# Designing a minibinder for a HIT domain-containing protein

The target is a HIT domain-containing protein from Stenotrophomonas chelatiphaga.

Target sequence: MPHCVVCAITSGQLEAHVVFENRHIVCFLDHMPINEGHILLCPREHLADITDLPDGLLAELMLAAKALANKLQGCLKCDGVSLLQNNGRFNELGHFHLHLFPRFQDDGFSWVSRGSRLAGREALARVDDLLRNAGD

Starting binder sequence: DFKFKLKDYLRFTAEPKLRKLLKKEFGVEDEEEIRELIREFAEEMIEKYGDRLMTAKEAKEFVKKEGRKFFGQ

Computed backbone of the complex, before any changes:
Amino acid sequence: MPHCVVCAITSGQLEAHVVFENRHIVCFLDHMPINEGHILLCPREHLADITDLPDGLLAELMLAAKALANKLQGCLKCDGVSLLQNNGRFNELGHFHLHLFPRFQDDGFSWVSRGSRLAGREALARVDDLLRNAGD
Amino acid sequence: DFKFKLKDYLRFTAEPKLRKLLKKEFGVEDEEEIRELIREFAEEMIEKYGDRLMTAKEAKEFVKKEGRKFFGQ
């Protein structure tokens, strides 16, 4: 992929701070982190969305995230960790990357939306019906 | 030969090279000062050139040249 920075990193053409890798996965630091220790976990293969990942590869990525989360808590004494993964138009790199980053009390990270309101019963039922009836 | 946006090079790769540049050529040893200088430089490069497509070689040369100019002010 000629314009993918993750592919450049996974192929060794671009240096990164790699904290874990194996045959299928490369995990490296973000230099503009949400909080110190922010890791991106990526498949070596150029796959864009979570729905594109073979089940086994997805499981490997989540097991790596679990292991790295334990390391982050031990090394950085953080209050927790957060995971975030964007798909579709919101994946800014176009290559699947799972964010894993330490959390600290009052660190300023939060969901920001136009507003949260309690969903109405009919709206919930409609989505429930749509999902139950869509099939595979 | 992969091309990618300069901002991504700055995000994932440039920091160790900029740190070395500051220490060896400009004598900056304080880690907090180094971080602040790199952040300021990266912000300017992203604003001016962030979407420019480059190879790794071009990005390395560009960032070194621009870094020398920026830190030499």

All structures and binding effects here are predictions, not measurements, and may be mistaken.

1. What happens when the binder takes F2R in its opening loop and T13M in its first helix? The variant ranks worse, so the start remains the working design. F2 lies against target M1, P2, C7, A8 and Q13, while T13 touches target L14 and hydrogen-bonds to the backbone of target E15. Methionine lacks threonine's hydroxyl and arginine adds charge, but the variant cannot be placed reliably, and either replacement could be responsible.

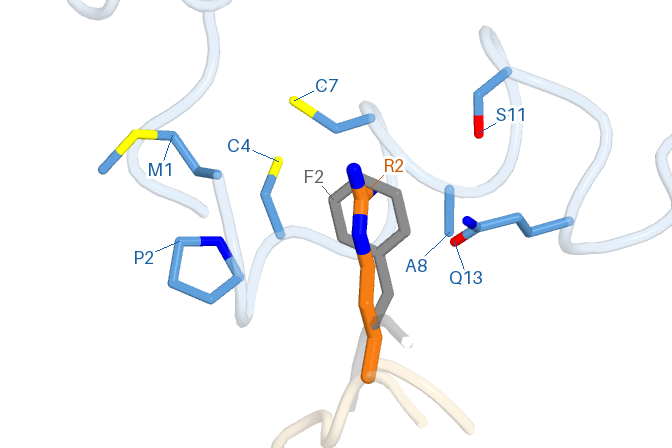
F2R near target C7, A8 and Q13, with the old side chain gray, the new one orange and target residues blue. Throughout, dashed lines are the polar contacts of just the one model drawn; a bond that most other predictions lack is treated as absent in the text.

2. How does F4Y, in the same loop, fare? It ranks worse and is dropped. F4 sits among target V5, A8 and L14, all nonpolar. The tyrosine's position is uncertain, but its hydroxyl plausibly finds no partner in this greasy patch.

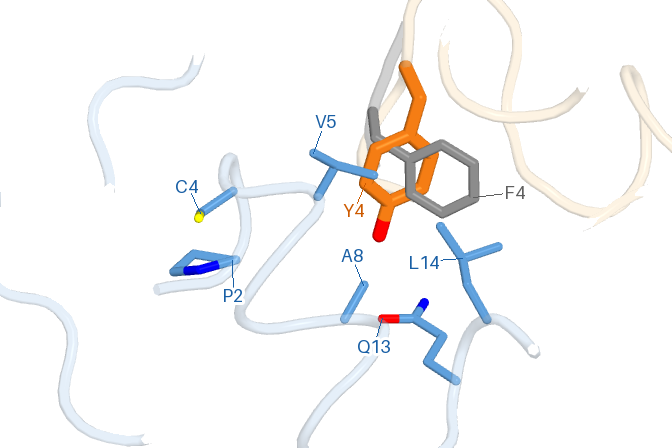
F4Y beside target V5, A8 and L14.

3. What about T13D alone? This too ranks worse than the working design. No dependable structure emerges, though aspartate would bring negative charge to where threonine meets the target's hydrophobic L14 and acidic E15, probably an awkward match for both.

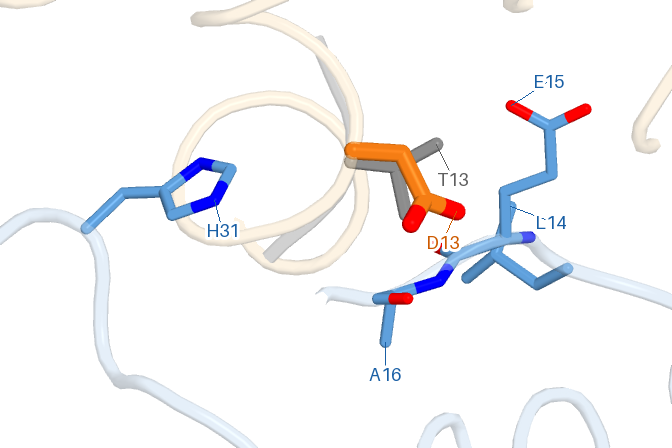
T13D laid onto the earlier design's pose, near target L14 and E15.

4. Suppose the first helix takes F12G and A14L together? The pair ranks worse and is discarded. F12 reaches target V5, I9, F28, D30, L40 and L93, whereas A14 only grazes target H31. Glycine removes the ring and tends to loosen helices, a likely cost, but the new arrangement is unresolved and leucine's share cannot be separated.

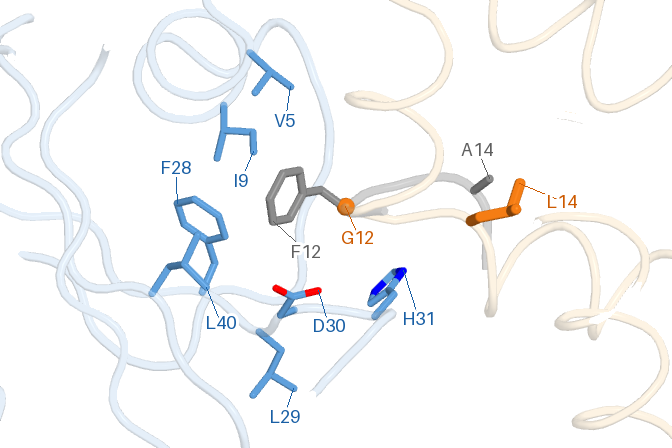
F12G and A14L laid onto the earlier design's pose, near target V5, F28, H31 and L40.

5. Where does F2Q with T13K leave the binder? It ranks worse, with no trustworthy placement on the target. Glutamine replaces the ring beside target C7 and A8, and lysine puts a long, charged chain where threonine bonds to the backbone of target E15. Either could matter, and neither is kept.

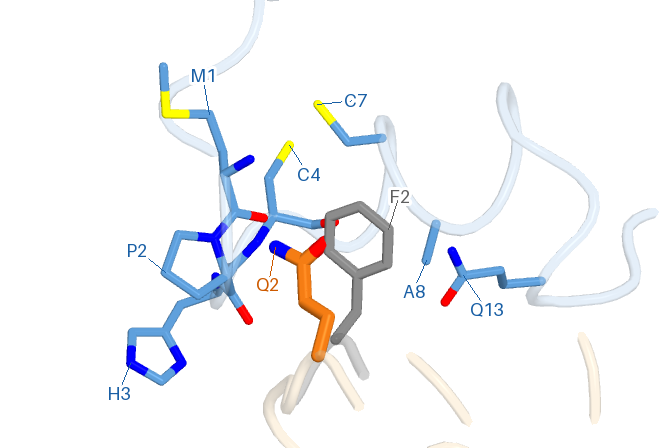
F2Q laid onto the earlier design's pose, near target C7, A8 and Q13.

6. What does F12N do by itself? The result ranks worse, so F12 stays. Although the new contacts are unknown, a small polar amide seems a poor substitute for a ring among target V5, F28, L40 and L93. That reading also fits the earlier glycine variant.

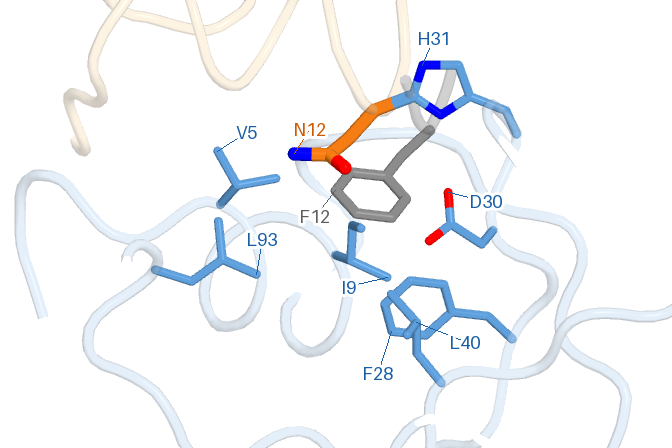
F12N among target V5, F28, L40 and L93.

7. How do D8Y and T13S, both in the first helix, compare? They rank better, and this variant becomes the working design. D8 touches only target V5; Y8 keeps that contact, reaches target L93 and hydrogen-bonds to the backbone of target E92. S13 preserves threonine's contact with target L14 and its bond to the backbone of target E15. Elsewhere, binder E15 gains a hydrogen bond to target H31 and binder A56 meets target L14, while binder R11 loses its salt bridge to target E92 and binder F12 leaves target I9. Tyrosine's wider reach is an appealing explanation, but the gain belongs to the pair.

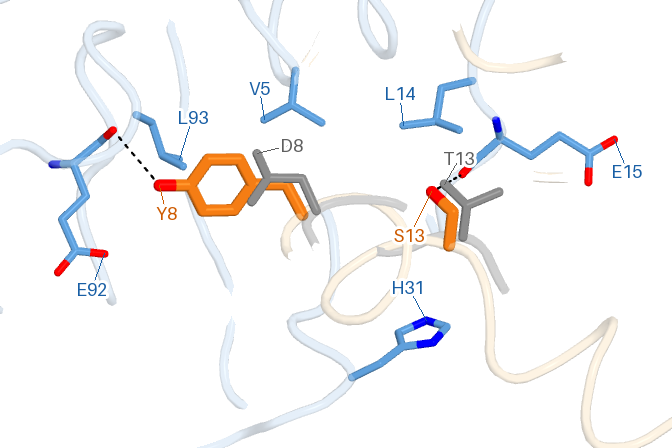
D8Y and T13S with target V5, L14, E15, E92 and L93.

8. With the target's acidic E92 nearby, what comes of Y8K? The variant ranks far worse and cannot be positioned with confidence. Y8 bonds to the backbone of E92, not its charged group, and covers target V5 and L93. Lysine presumably cannot reproduce that combination, and Y8 is retained.

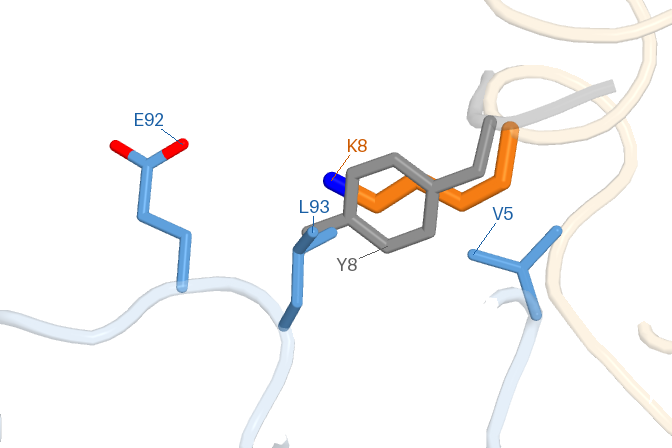
Y8K beside target V5, E92 and L93.

9. And K7S, one step back along the helix? It ranks worse and is set aside. Neither lysine nor serine holds a lasting contact with the target, so direct contacts do not explain this. The hydrogen bond from binder E15 to target H31 disappears, and serine's weaker preference for helices may play a part.

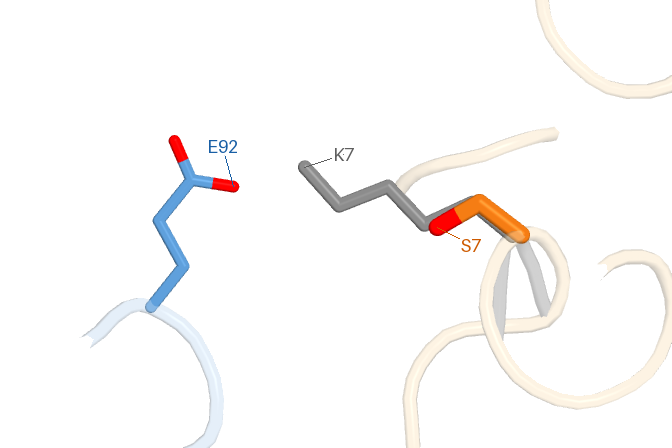
K7S with target E92.

10. What follows from Y8T, which keeps a hydroxyl on a smaller side chain? This ranks far worse, leaving the working design unchanged. The geometry is uncertain, but threonine is probably too short to span target V5, L93 and the E92 backbone as tyrosine does.

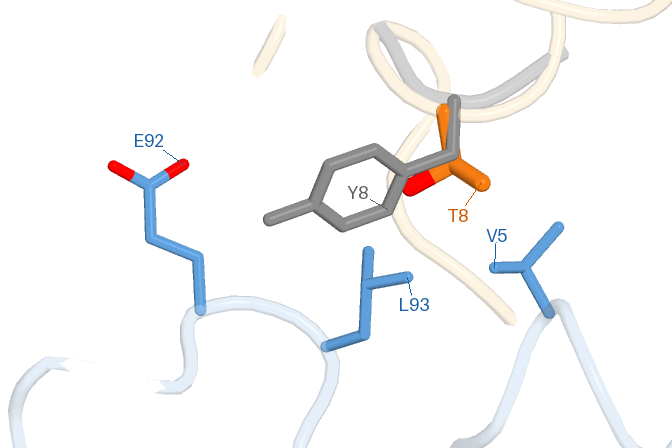
Y8T laid onto the earlier design's pose, near target V5, E92 and L93.

11. How does F2Q behave on its own? It ranks about the same and is not adopted. Like F2, glutamine rests against target C7, A8 and Q13, with its backbone bonded to Q13. It adds hydrogen bonds to the backbone of target M1 and C4, while binder E15 loses its bond to target H31. The ring thus seems dispensable, which casts suspicion on T13K in the fifth variant, although the background differs.

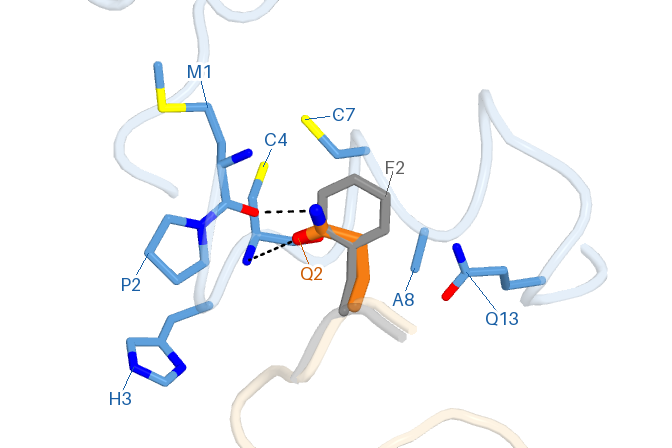
F2Q near target M1, C4, C7, A8 and Q13.

12. What if the replacement there is F2I? The variant ranks better and takes over as the working design. Isoleucine gives up phenylalanine's contact with target M1 but keeps C7, A8 and Q13, including the backbone hydrogen bond. A compact, branched hydrophobe may simply fit this surface more neatly. Binder E15 again loses its bond to target H31, so that bond alone does not decide the ranking.

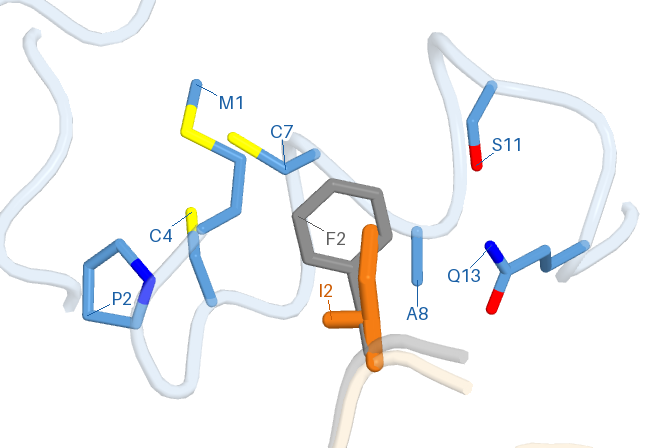
F2I near target M1, C7, A8 and Q13.

13. What is the effect of L53I, in the loop before the binder's third helix? The ranking is essentially unchanged, and leucine stays. Both isomers lean on target H3, consistent with an even trade between similar hydrophobic side chains.

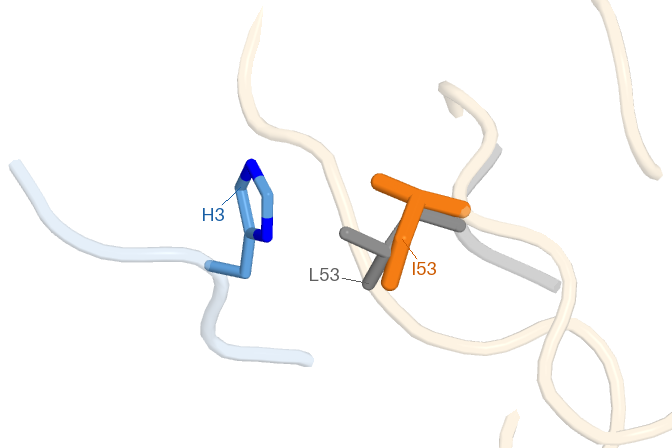
L53I beside target H3.

14. How does the binder respond to I2S with S13A? It ranks far worse, and both are rejected. Serine offers less nonpolar surface than isoleucine to target C7 and A8, and alanine lacks the hydroxyl that bonds to the backbone of target E15. Both losses could matter, but they come together and no reliable structure is available.

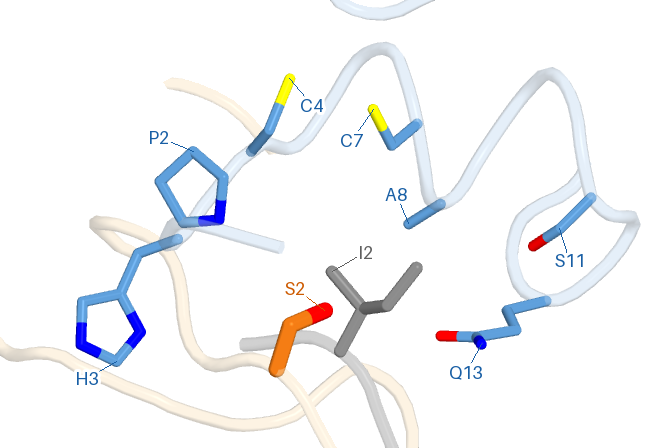
I2S near target C7, A8 and Q13.

15. What does reversing a charge in the opening loop with K3E bring? A variant that ranks better, and a new working design. K3 lies against target H3 and makes a backbone-to-backbone hydrogen bond with target C4; E3 pairs its backbone with those of both H3 and C4. Binder E15 also regains its bond to target H31. Since glutamate forms no salt bridge, the benefit may come from how the loop settles.

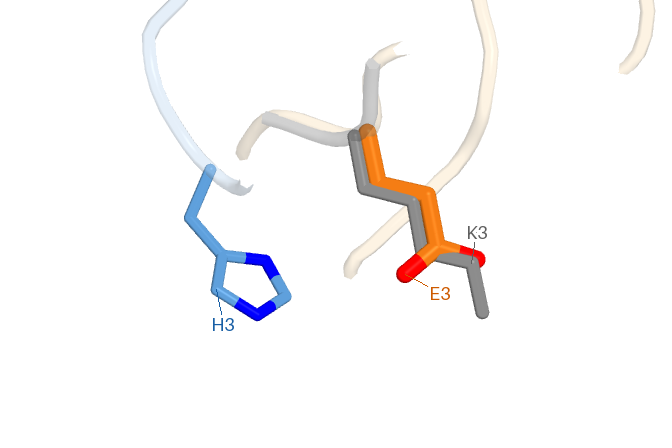
K3E beside target H3.

16. With E3 in place, how does L53I do? This time it ranks worse and is left out. Isoleucine touches target H3 as leucine does, binder E3 gains a hydrogen bond to that histidine, and binder E15 loses its bond to target H31. That last bond is already absent when L53I is first tried, which might explain the difference, though the contacts do not settle it.

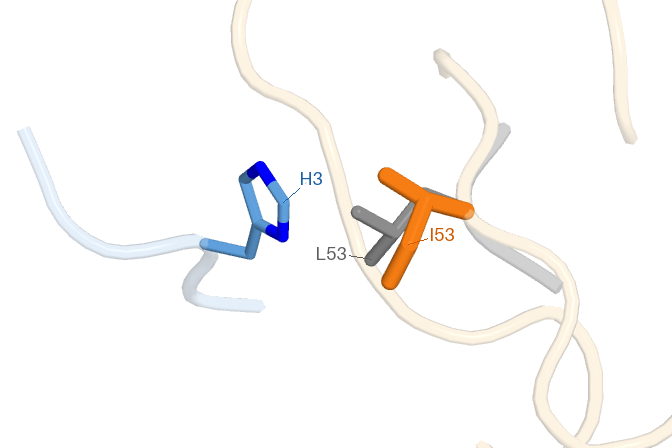
L53I next to target H3.

17. What if L53I is joined by V63A in the third helix? The combination ranks far worse and is not kept. Position 53 still meets target H3, and neither valine nor alanine at 63 stays in touch with the target. Yet binder E15 loses its bond to target H31, and binder K17 its salt bridge to target E15. Comparison with L53I alone points to V63A for the extra cost, perhaps through looser packing within the binder.

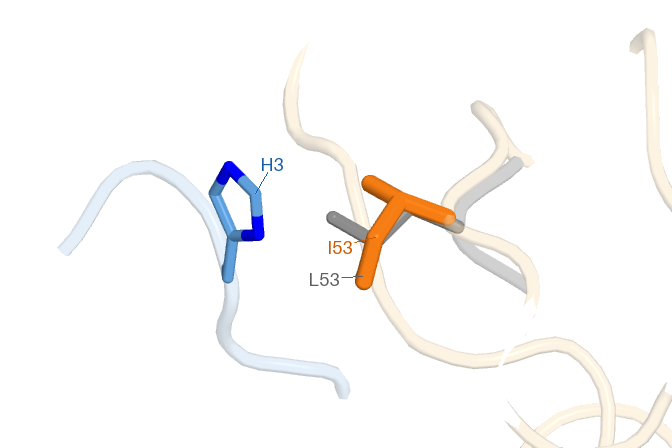
L53I shown with target H3.

18. How do D1H at the binder's tip and I46V in its second helix fare together? They rank far worse, so the working design stands. Position 1 only brushes target Q13 either way. Shortening isoleucine to valine removes a steady contact with target M32, and the bond from binder E15 to target H31 also goes. The lost hydrophobic contact is the likelier cause, but neither replacement is tested alone.

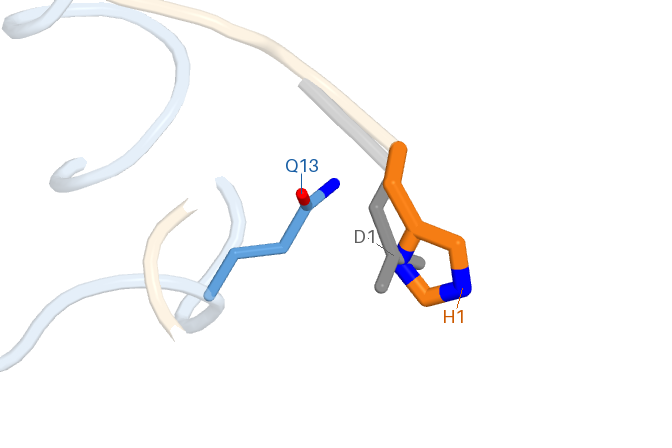
D1H beside target Q13.

The best design overall carries F2I, K3E, D8Y and T13S. It ranks far better than the start, and its interface is predicted with confidence.

Final sequence: DIEFKLKYYLRFSAEPKLRKLLKKEFGVEDEEEIRELIREFAEEMIEKYGDRLMTAKEAKEFVKKEGRKFFGQ

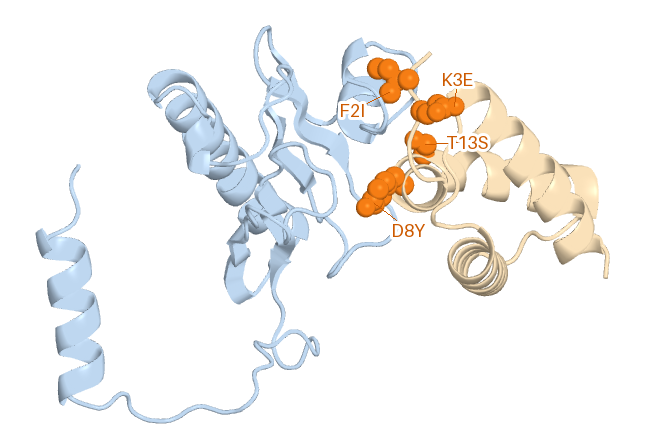
The final complex, with the target pale blue, the binder pale orange and side chains that differ from the start as orange spheres.

What, then, does this target want from a binder? The predictions favor hydrophobic cover: I2 against target C7 and A8, F4 against target V5, A8 and L14, and F12 among target V5, F28, L40 and L93. They favor tyrosine at 8 and a small hydroxyl-bearing residue at 13, which bond to the target backbone at E92 and E15 respectively. Glutamate is preferred to lysine at 3, where the two backbones pair. Around these, the modelled interface has salt bridges from binder R11 to target D30 and binder K17 to target E15, with binder E15 and P16 at target H31, I46 at target M32 and L53 at target H3.

The predictions argue against added polarity at binder positions 4 and 12, lysine or threonine at 8, and aspartate at 13. They also favor keeping K7 and V63, despite their lack of steady target contacts, and, less certainly, the full reach of I46.